# Mutating an antibody Fv against UPF0102 protein COU91_01690

The target is UPF0102 protein COU91_01690, from unclassified Candidatus Saccharibacteria.

Target sequence: MKTTARGNQAETAVAQQLAHEGYEIIAQNWKTSRCEIDVVARKRGIVYFVEVKYRGSMAQGTGLDYITPSKLRRLHFSARVWNQHHGWEGDWRILAAAVTTDGQDYIVQEIIELE

Starting Fv, numbered sequentially along each chain: VH: QVQLQESGPGLVKPSETLSLTCTVSGGRELFLRSYWGWIRQPPGKGLEWIGSIRYTGSSYYNPSLKSRVTISVDTSKNQFSLKMNSMTAADTAVYYCARDQFILRITDENQSSSLLLYWGQGTLVTVSS VL: QSALTQPPSVSGAPGQRVAISCTGSSAFSGGGMQVHWYQQLPRTAPKLLIYGNSNRHSGVPDRFSGSQSGTSASLVITGLQPEDEADYFCQSSDSSQNALVFGTGTKVTVL

Structure prediction before any mutation:
């Protein structure tokens, strides 16, 4: 269970930026007993599963180095669970986003397509 | 460390198309991580945002200019470009490129905005009649 | 064309306080207005000064401060110095049009 208000707010910032870019936001904080997807979005017939990483600071070489091979495998598993639950047979992709805060504002530092 | 540099012709004839390019120095990862924007300023006047783009081609534009503006990206060269059709004397301005960074403040009603970081030095474009 | 209005000019002697207003329409106040401020020295590109109403960008002296209330924001310069002579622009976003909007600009003159 994701329990931090700041984690949820970071997901909202990413969702709103994607909506600004013309994505349809399908779900935020989608959960089952064994997996969680931060944001699910769709654009031009492709579903995007978004992993959002909140950090207090991006001061030192942070980028998306934090996406390990094991975390990427878990993201793929969660995407396939979502696809099965929703009957999605089309194209899909994984996005990773980094968000920082200055105490009041959530700053979307990056959104990168993985693979 | 990030540097942006505008390039293109300084003189454009009325009714023709302006074409400018911004080159982003500071690594390919930064280029792929950010939005990039175009802003202009007529001599002695205020600033006007034209539009912004991300490396995937996803873009958004100033509604008052949208009908004649196209912004594009060339990821192989870490460049993004502006094309503006049907130029007139009113389009004479210094054109800047900048990094566009999205910010959300979460309250009962969410507030989003973008701010402009890492401005280029600007290039004057004159539309001569 | 801009929905953010600033006074065209303000002036002060060295050491004095000046304030620059930035007034928007209700289009900016739905959910609370976020205002950024830029300083533009003569013949140079603008530089970010204040973001998110009140946060100073890295390297900005603490004599610069920002605030926001309702449909209005304010940039205050205390202890005015000759190098503060510049144009100042506020900027916000109109979420209904997905557009960045600059204020009309204020010239600060140091007497």

The structures and binding effects described here may be plausible, but all are computed rather than measured.

## Heavy-chain Y35R

What does arginine do in place of a CDR-H1 tyrosine? Y35R comes out behind the starting design, our baseline, in the prediction. Neither version settles into a reliable position on the target, so no contact explains the difference.

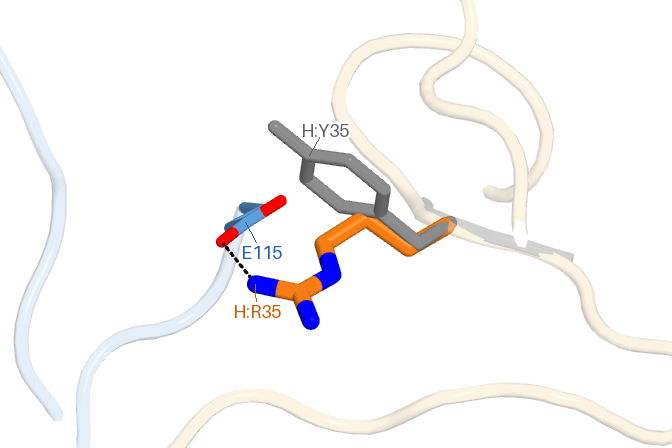
Heavy-chain Y35R near target E115, with the old binder laid onto the new pose; in close-ups the old side chain is gray, the new one orange and the target's residues blue. Dashes in these pictures mark polar contacts in a single prediction; only those that persist from model to model count as bonds in the text.

## Heavy-chain F102W/L104Q/S112T and light-chain Y51F

How do three CDR-H3 mutations fare alongside a framework change? The calculation disfavors them. The mutant enlarges a ring, turns a leucine polar, adds a methyl group and drops a hydroxyl, but its placement stays uncertain.

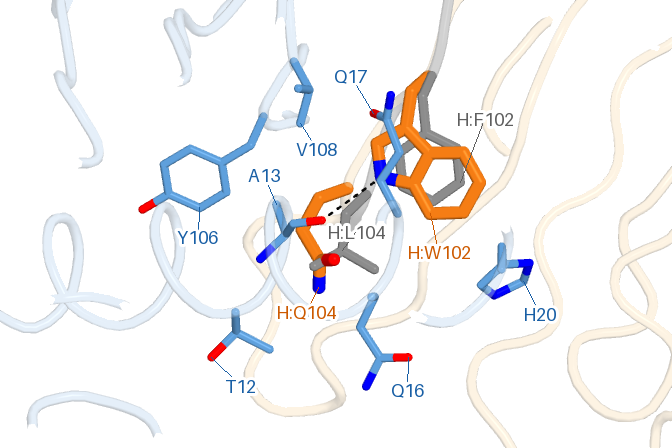
Heavy-chain L104Q/F102W with target T12, A13, Q16, Q17, H20, Y106 and V108.

## Light-chain Y51M

Does flexible methionine suit this framework position? Y51M is predicted to diminish binding. Without a dependable pose, the cost cannot be traced to the missing ring.

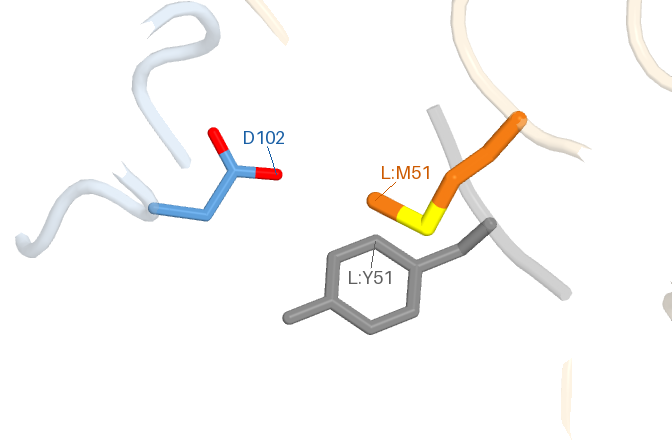
Light-chain Y51M near target D102.

## Heavy-chain R33L/S58K/R105I and light-chain Y51A

What if arginines in CDR-H1 and CDR-H3 turn hydrophobic, CDR-H2 gains a lysine and the framework tyrosine shrinks? This mutant falls behind in the prediction. Its docking is unresolved, and no single mutation can be blamed.

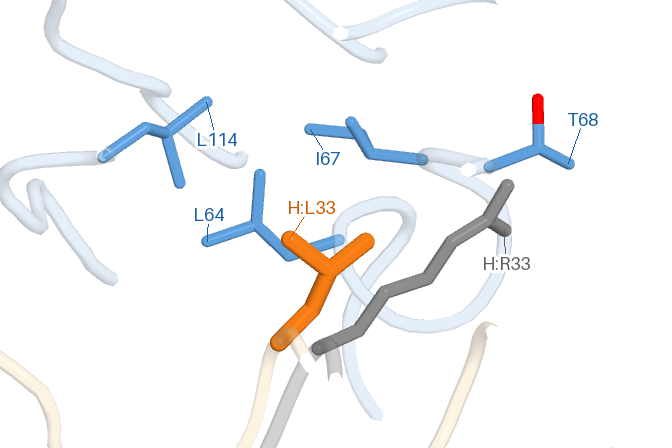
Heavy-chain R33L with target L64, I67, T68 and L114, the old binder laid onto the new pose.

## Heavy-chain I103L/L104K/I106L and light-chain Y51L

How does a CDR-H3 lysine do with three new leucines? The combination is disfavored by the calculation. Side-chain shape and charge both change, but no trustworthy interface shows which matters.

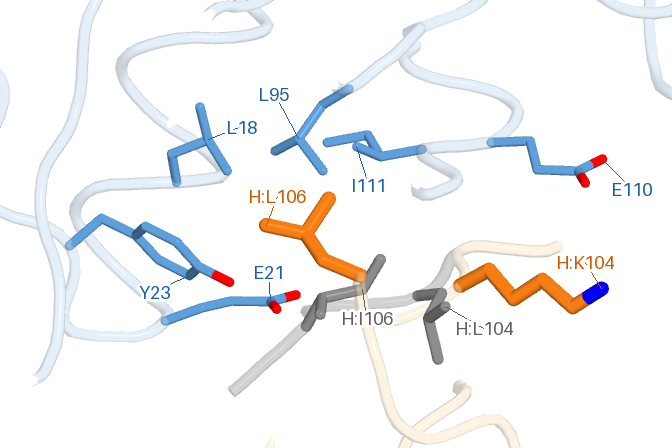
Heavy-chain L104K/I106L with target L18, E21, Y23, L95, E110 and I111, the old binder laid onto the new pose.

## Heavy-chain R33F

What about an aromatic ring instead of a charge in CDR-H1? Predicted binding drops with R33F. The model still cannot place the antibody with confidence, leaving the reason open.

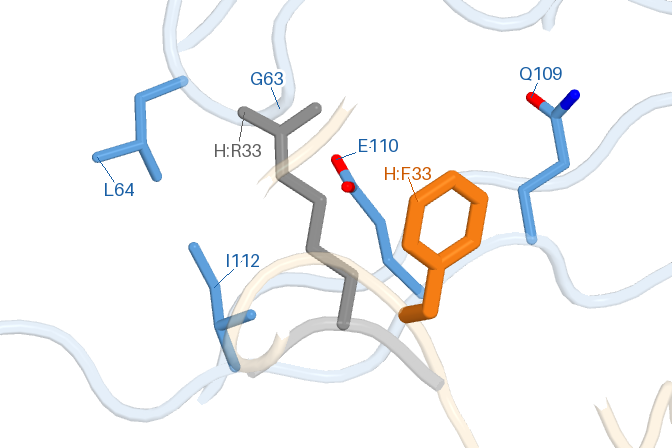
Heavy-chain R33F with target G63, L64, Q109, E110 and I112.

## Light-chain N98G

What comes of removing a CDR-L3 side chain? N98G trails the baseline in the prediction. Glycine lets a loop move more freely, but there are no reliable contacts to interpret.

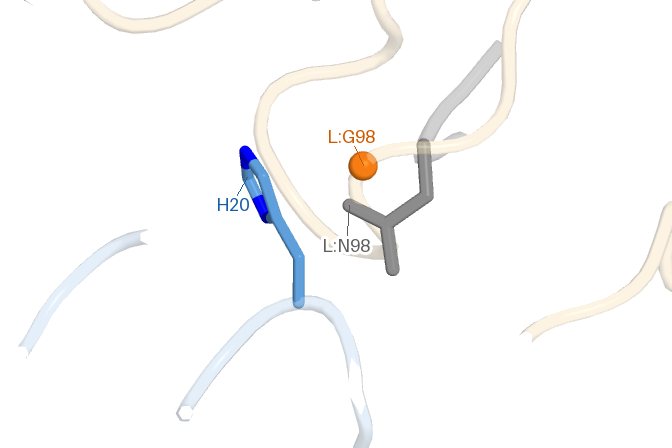
Light-chain N98G near target H20.

## Heavy-chain F31S/S34Q/L117Q and light-chain N55K

What happens with new polar residues in CDR-H1 and CDR-H3, plus a lysine in CDR-L2? Together they are predicted to boost binding, and this mutant becomes the baseline.

A credible pose now appears. Heavy-chain Q34 hydrogen-bonds to the backbone of target V108 and Q109 and rests against Q109 and E110. Light-chain K55 forms salt bridges with target D102 and D105 and a hydrogen bond to Q104, a natural match for that acidic patch. On the heavy chain, S31 only grazes target I111 and I112, while Q117 brushes target Q60 and Q109.

Q34 and K55 look like the useful additions, though no mutant separates the four.

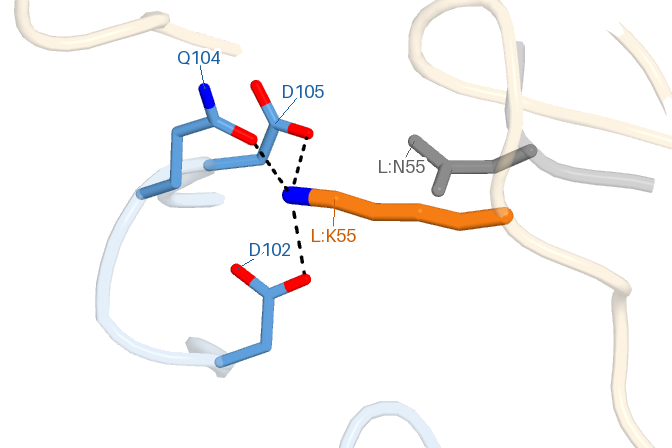
Light-chain N55K with target D102, Q104 and D105.

## Heavy-chain Q101N

Does shortening a CDR-H3 amide by one carbon matter? Q101N comes out far ahead in the prediction and is carried forward.

The glutamine lay against target I107 and hydrogen-bonded to Q109. Asparagine keeps the I107 contact but bonds to the backbone of V108, so its shorter reach may fit the target's strand better.

Other heavy-chain residues adjust too. Q34 gains a hydrogen bond to target Q17, and S58 meets target E21. R54 gives up packing on E21 and gains a bond to the target's I111 backbone, while R33 loses its salt bridge with target E113. The benefit may partly reflect this wider resettling.

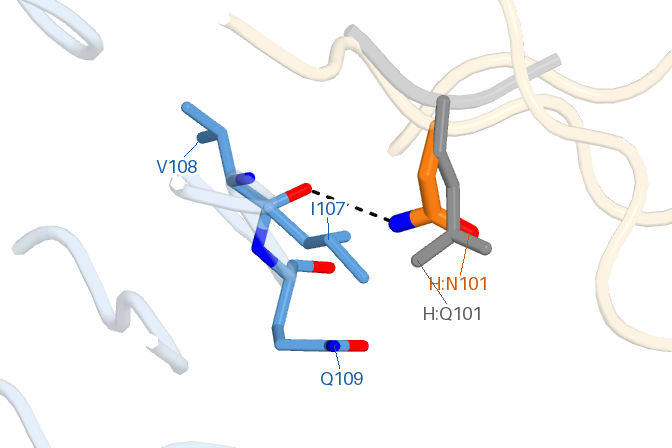
Heavy-chain Q101N with target I107, V108 and Q109.

## Heavy-chain Y55H/T56V/Y60N/L115A

How do three CDR-H2 swaps and a smaller CDR-H3 residue fare? The calculation strongly disfavors them.

The original residues make little direct contact. Y55 skims target I111 through E113 and L115 skims I107, and their replacements lose even that. Position 56 has no lasting contact either way, and position 60 stays lightly on target H20.

Elsewhere on the heavy chain, Q34 loses its hydrogen bonds to target Q17 and the V108 backbone, and R54 loses its bond to the I111 backbone. New packing, of R28 on target E110 and R54 on target E21, apparently does not compensate. The mutated residues may help hold the loops in shape.

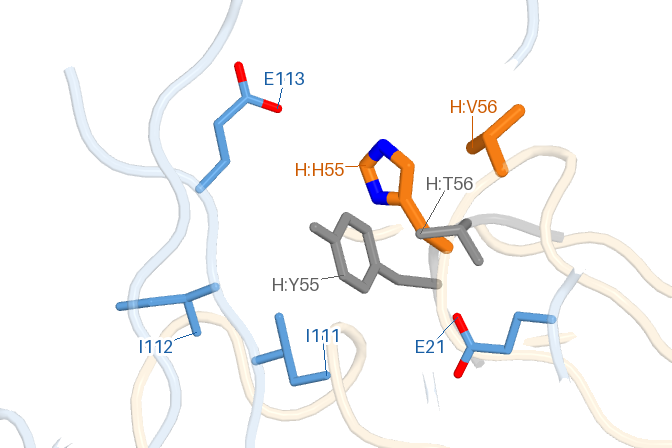
Heavy-chain Y55H/T56V with target E21, I111, I112 and E113.

## Heavy-chain Y35R on the Q101N baseline

How does this CDR-H1 mutation behave in its new setting? It is predicted to diminish binding sharply.

Y35 packs against E21 on the target's helix and hydrogen-bonds to it. Arginine might seem a good partner for glutamate, yet the mutant has no convincing pose. The site probably needs tyrosine's flat ring and well-placed hydroxyl more than an opposite charge.

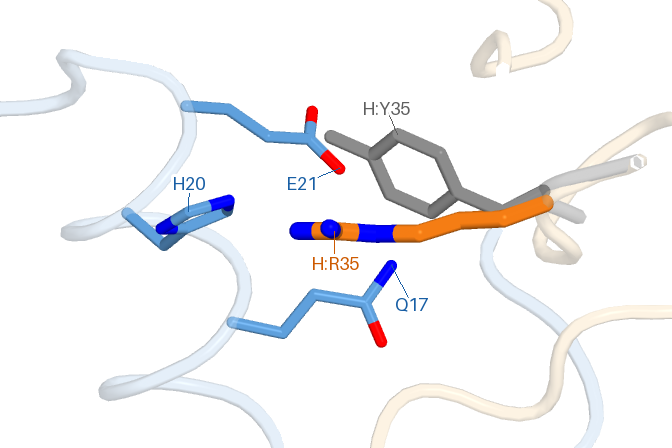
Heavy-chain Y35R with target Q17, H20 and E21, the mutant laid onto the earlier design's pose.

## Light-chain Y51F

Does the framework tyrosine need its hydroxyl? Y51F comes out about level in the prediction, and the baseline stays. Tyrosine leans on target M58, whereas phenylalanine only just reaches I107. Neither the hydroxyl nor the M58 contact seems essential.

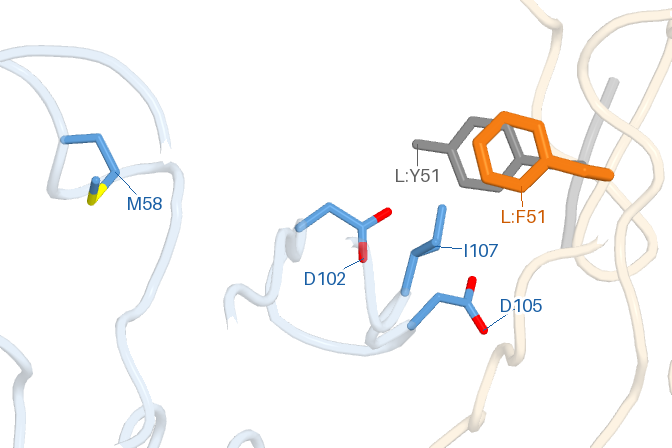
Light-chain Y51F with target M58, D102, D105 and I107.

## Heavy-chain S58N/L104E/I106W and light-chain Y51K

What do an amide, two charges and a tryptophan do together? This mutant lands far behind in the prediction, and its docking becomes uncertain.

In the baseline, L104 nestles against target T12, A13 and Q16, and I106 against Q9 and Y106. Their backbones also pair with target Y106 and Q104, respectively. A charged glutamate or bulky tryptophan could disrupt this close fit. However, heavy-chain S58 at target E21 and light-chain Y51 at target M58 change too, so the cause is not isolated.

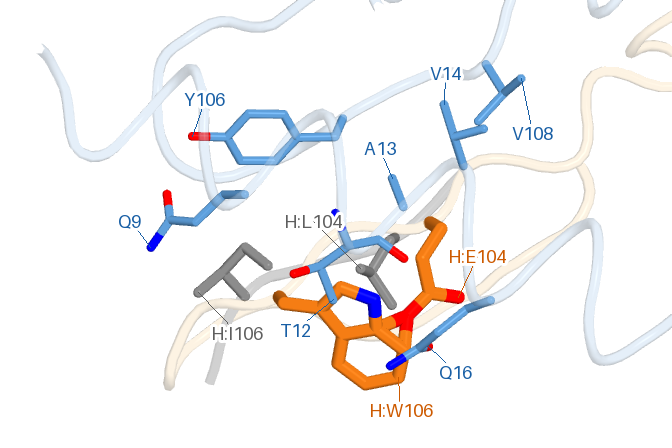
Heavy-chain L104E/I106W with target Q9, T12, A13, V14, Q16, Y106 and V108, the mutant laid onto the earlier design's pose.

## Heavy-chain Q34N/Y35R/N101R/I106V

What follows from two shorter side chains and two arginines across CDR-H1 and CDR-H3? Predicted binding falls steeply, and no reliable pose remains.

Q34 and N101 both bonded to the target's V108 backbone, Y35 held target E21, and I106 packed against target Q9 and Y106. Since Y35R alone already unsettles this baseline, the result says little about the other three mutations.

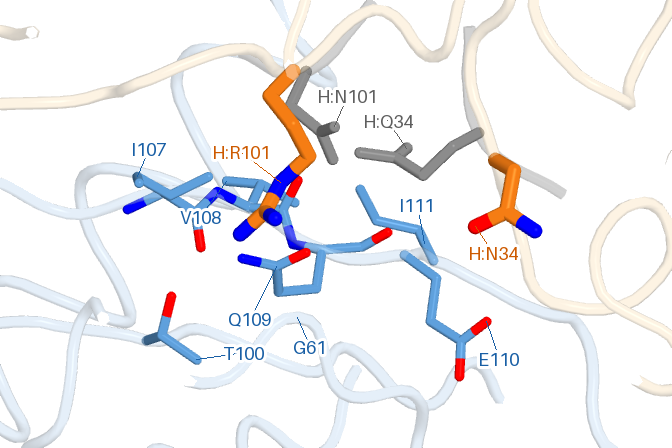
Heavy-chain Q34N/N101R with target G61, T100 and I107 through I111, the mutant laid onto the earlier design's pose.

## Light-chain Y51K

How does the framework lysine do by itself? Y51K is disfavored by the calculation, so tyrosine stays.

Packing on target M58 gives way to a glancing contact with D102. Light-chain K55 loses its salt bridge to target D105 and its hydrogen bond to Q104, and heavy-chain F102 comes off target A13. Since phenylalanine is tolerated here, the trouble may be the missing ring or a second positive charge disturbing K55.

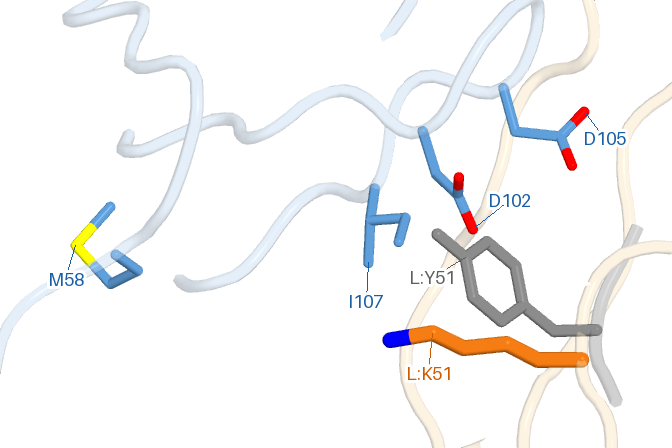
Light-chain Y51K with target M58, D102, D105 and I107.

## Heavy-chain R54F

What happens when a CDR-H2 arginine becomes phenylalanine? The calculation favors R54F, making it the new baseline.

Arginine formed a salt bridge with target E21 and a hydrogen bond to the I111 backbone. Phenylalanine simply packs against E21. In the heavy chain's CDR-H1, L32 now meets target E110, and R33 hydrogen-bonds to target Y23 and, through backbone, to Q17. R33 also leaves target I112, and Q34 loses its bonds to target Q17 and the V108 backbone.

The contacts alone do not explain the net gain. Exposed salt bridges often contribute little because water competes for both charges, and the ring may let the neighboring loop sit better.

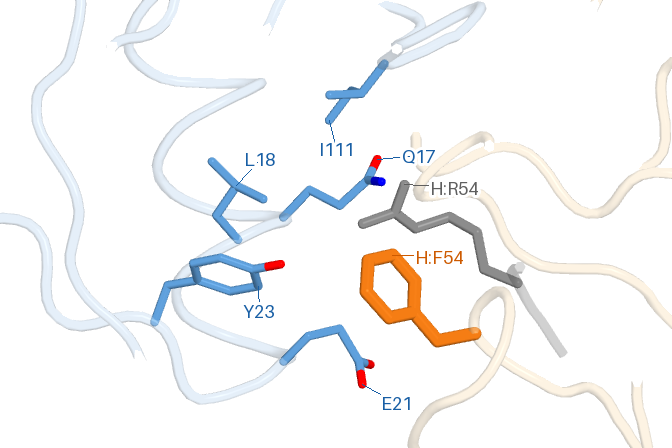
Heavy-chain R54F with target Q17, L18, E21, Y23 and I111.

## Heavy-chain R99L/L104R/Y118E and light-chain Y51F

What if CDR-H3's charges are rearranged while the framework tyrosine loses its hydroxyl? The mutant is heavily disfavored by the calculation and can no longer be placed reliably.

R99 bonded to the target's Q109 backbone, which a leucine side chain cannot do. L104 fitted against target T12, A13 and Q16, where arginine may be too long and polar. Y118 had only a faint contact with target Q109. Light-chain Y51 rests on target I107 in this baseline, but Y51F was about neutral earlier, so suspicion falls on the heavy-chain mutations as a group.

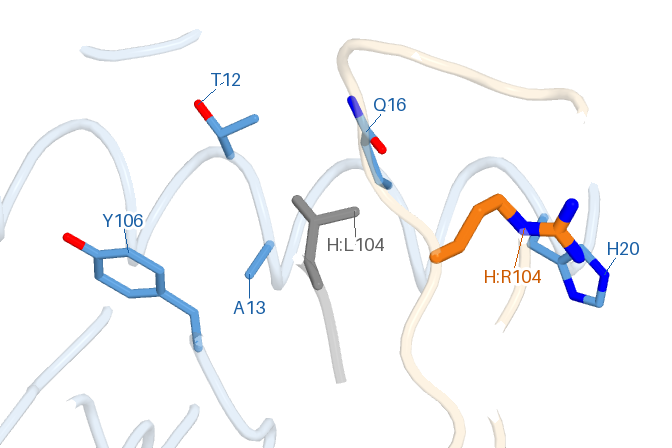
Heavy-chain L104R with target T12, A13, Q16, H20 and Y106, the mutant laid onto the earlier design's pose.

## What the predictions favor

The best design carries heavy-chain F31S/S34Q/R54F/Q101N/L117Q and light-chain N55K. It comes out far ahead of the start in the prediction, with a confidently modelled interface.

Final sequence: VH: QVQLQESGPGLVKPSETLSLTCTVSGGRELSLRQYWGWIRQPPGKGLEWIGSIFYTGSSYYNPSLKSRVTISVDTSKNQFSLKMNSMTAADTAVYYCARDNFILRITDENQSSSLLQYWGQGTLVTVSS VL: QSALTQPPSVSGAPGQRVAISCTGSSAFSGGGMQVHWYQQLPRTAPKLLIYGNSKRHSGVPDRFSGSQSGTSASLVITGLQPEDEADYFCQSSDSSQNALVFGTGTKVTVL

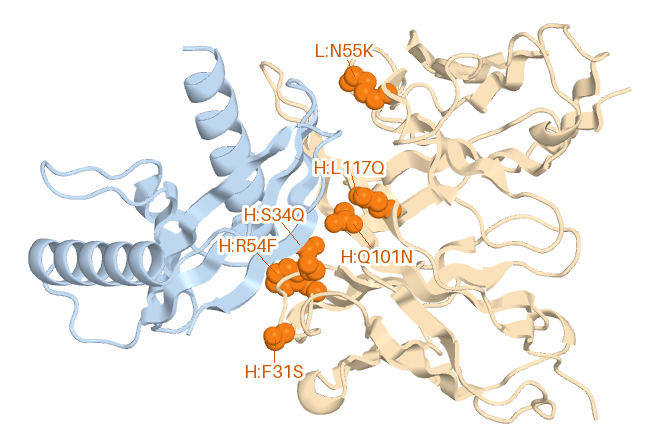
The final complex, with the target pale blue, the binder pale orange and side chains that differ from the start as orange spheres.

The predictions favor a binder that follows the target's backbone from Q104 to I111. Heavy-chain R33, F102, L104 and I106 pair with it backbone to backbone, while heavy-chain Q34, R99 and N101 add hydrogen bonds. The short amide at position 101 is the clearest single gain.

Against the target's helix, the model places hydrophobic heavy-chain F102, L104 and I106 along Q9 to Q17, and aromatic heavy-chain Y35, F54 and Y60 around E21. Positive charge suits other acidic sites: light-chain K55 at target D102 and D105, heavy-chain R105 at D105, heavy-chain R28 at D65 and E110, and heavy-chain R33 at E113. Light-chain position 51 does best with an aromatic ring.

The calculations argue against adding charge just because an acid is nearby, as with arginine at heavy-chain 35 or lysine at light-chain 51, and they prefer phenylalanine to arginine at heavy-chain 54. Polar or charged replacements for heavy-chain L104 also look risky, as does reworking lightly contacting loop residues, although both appear only in combined mutants.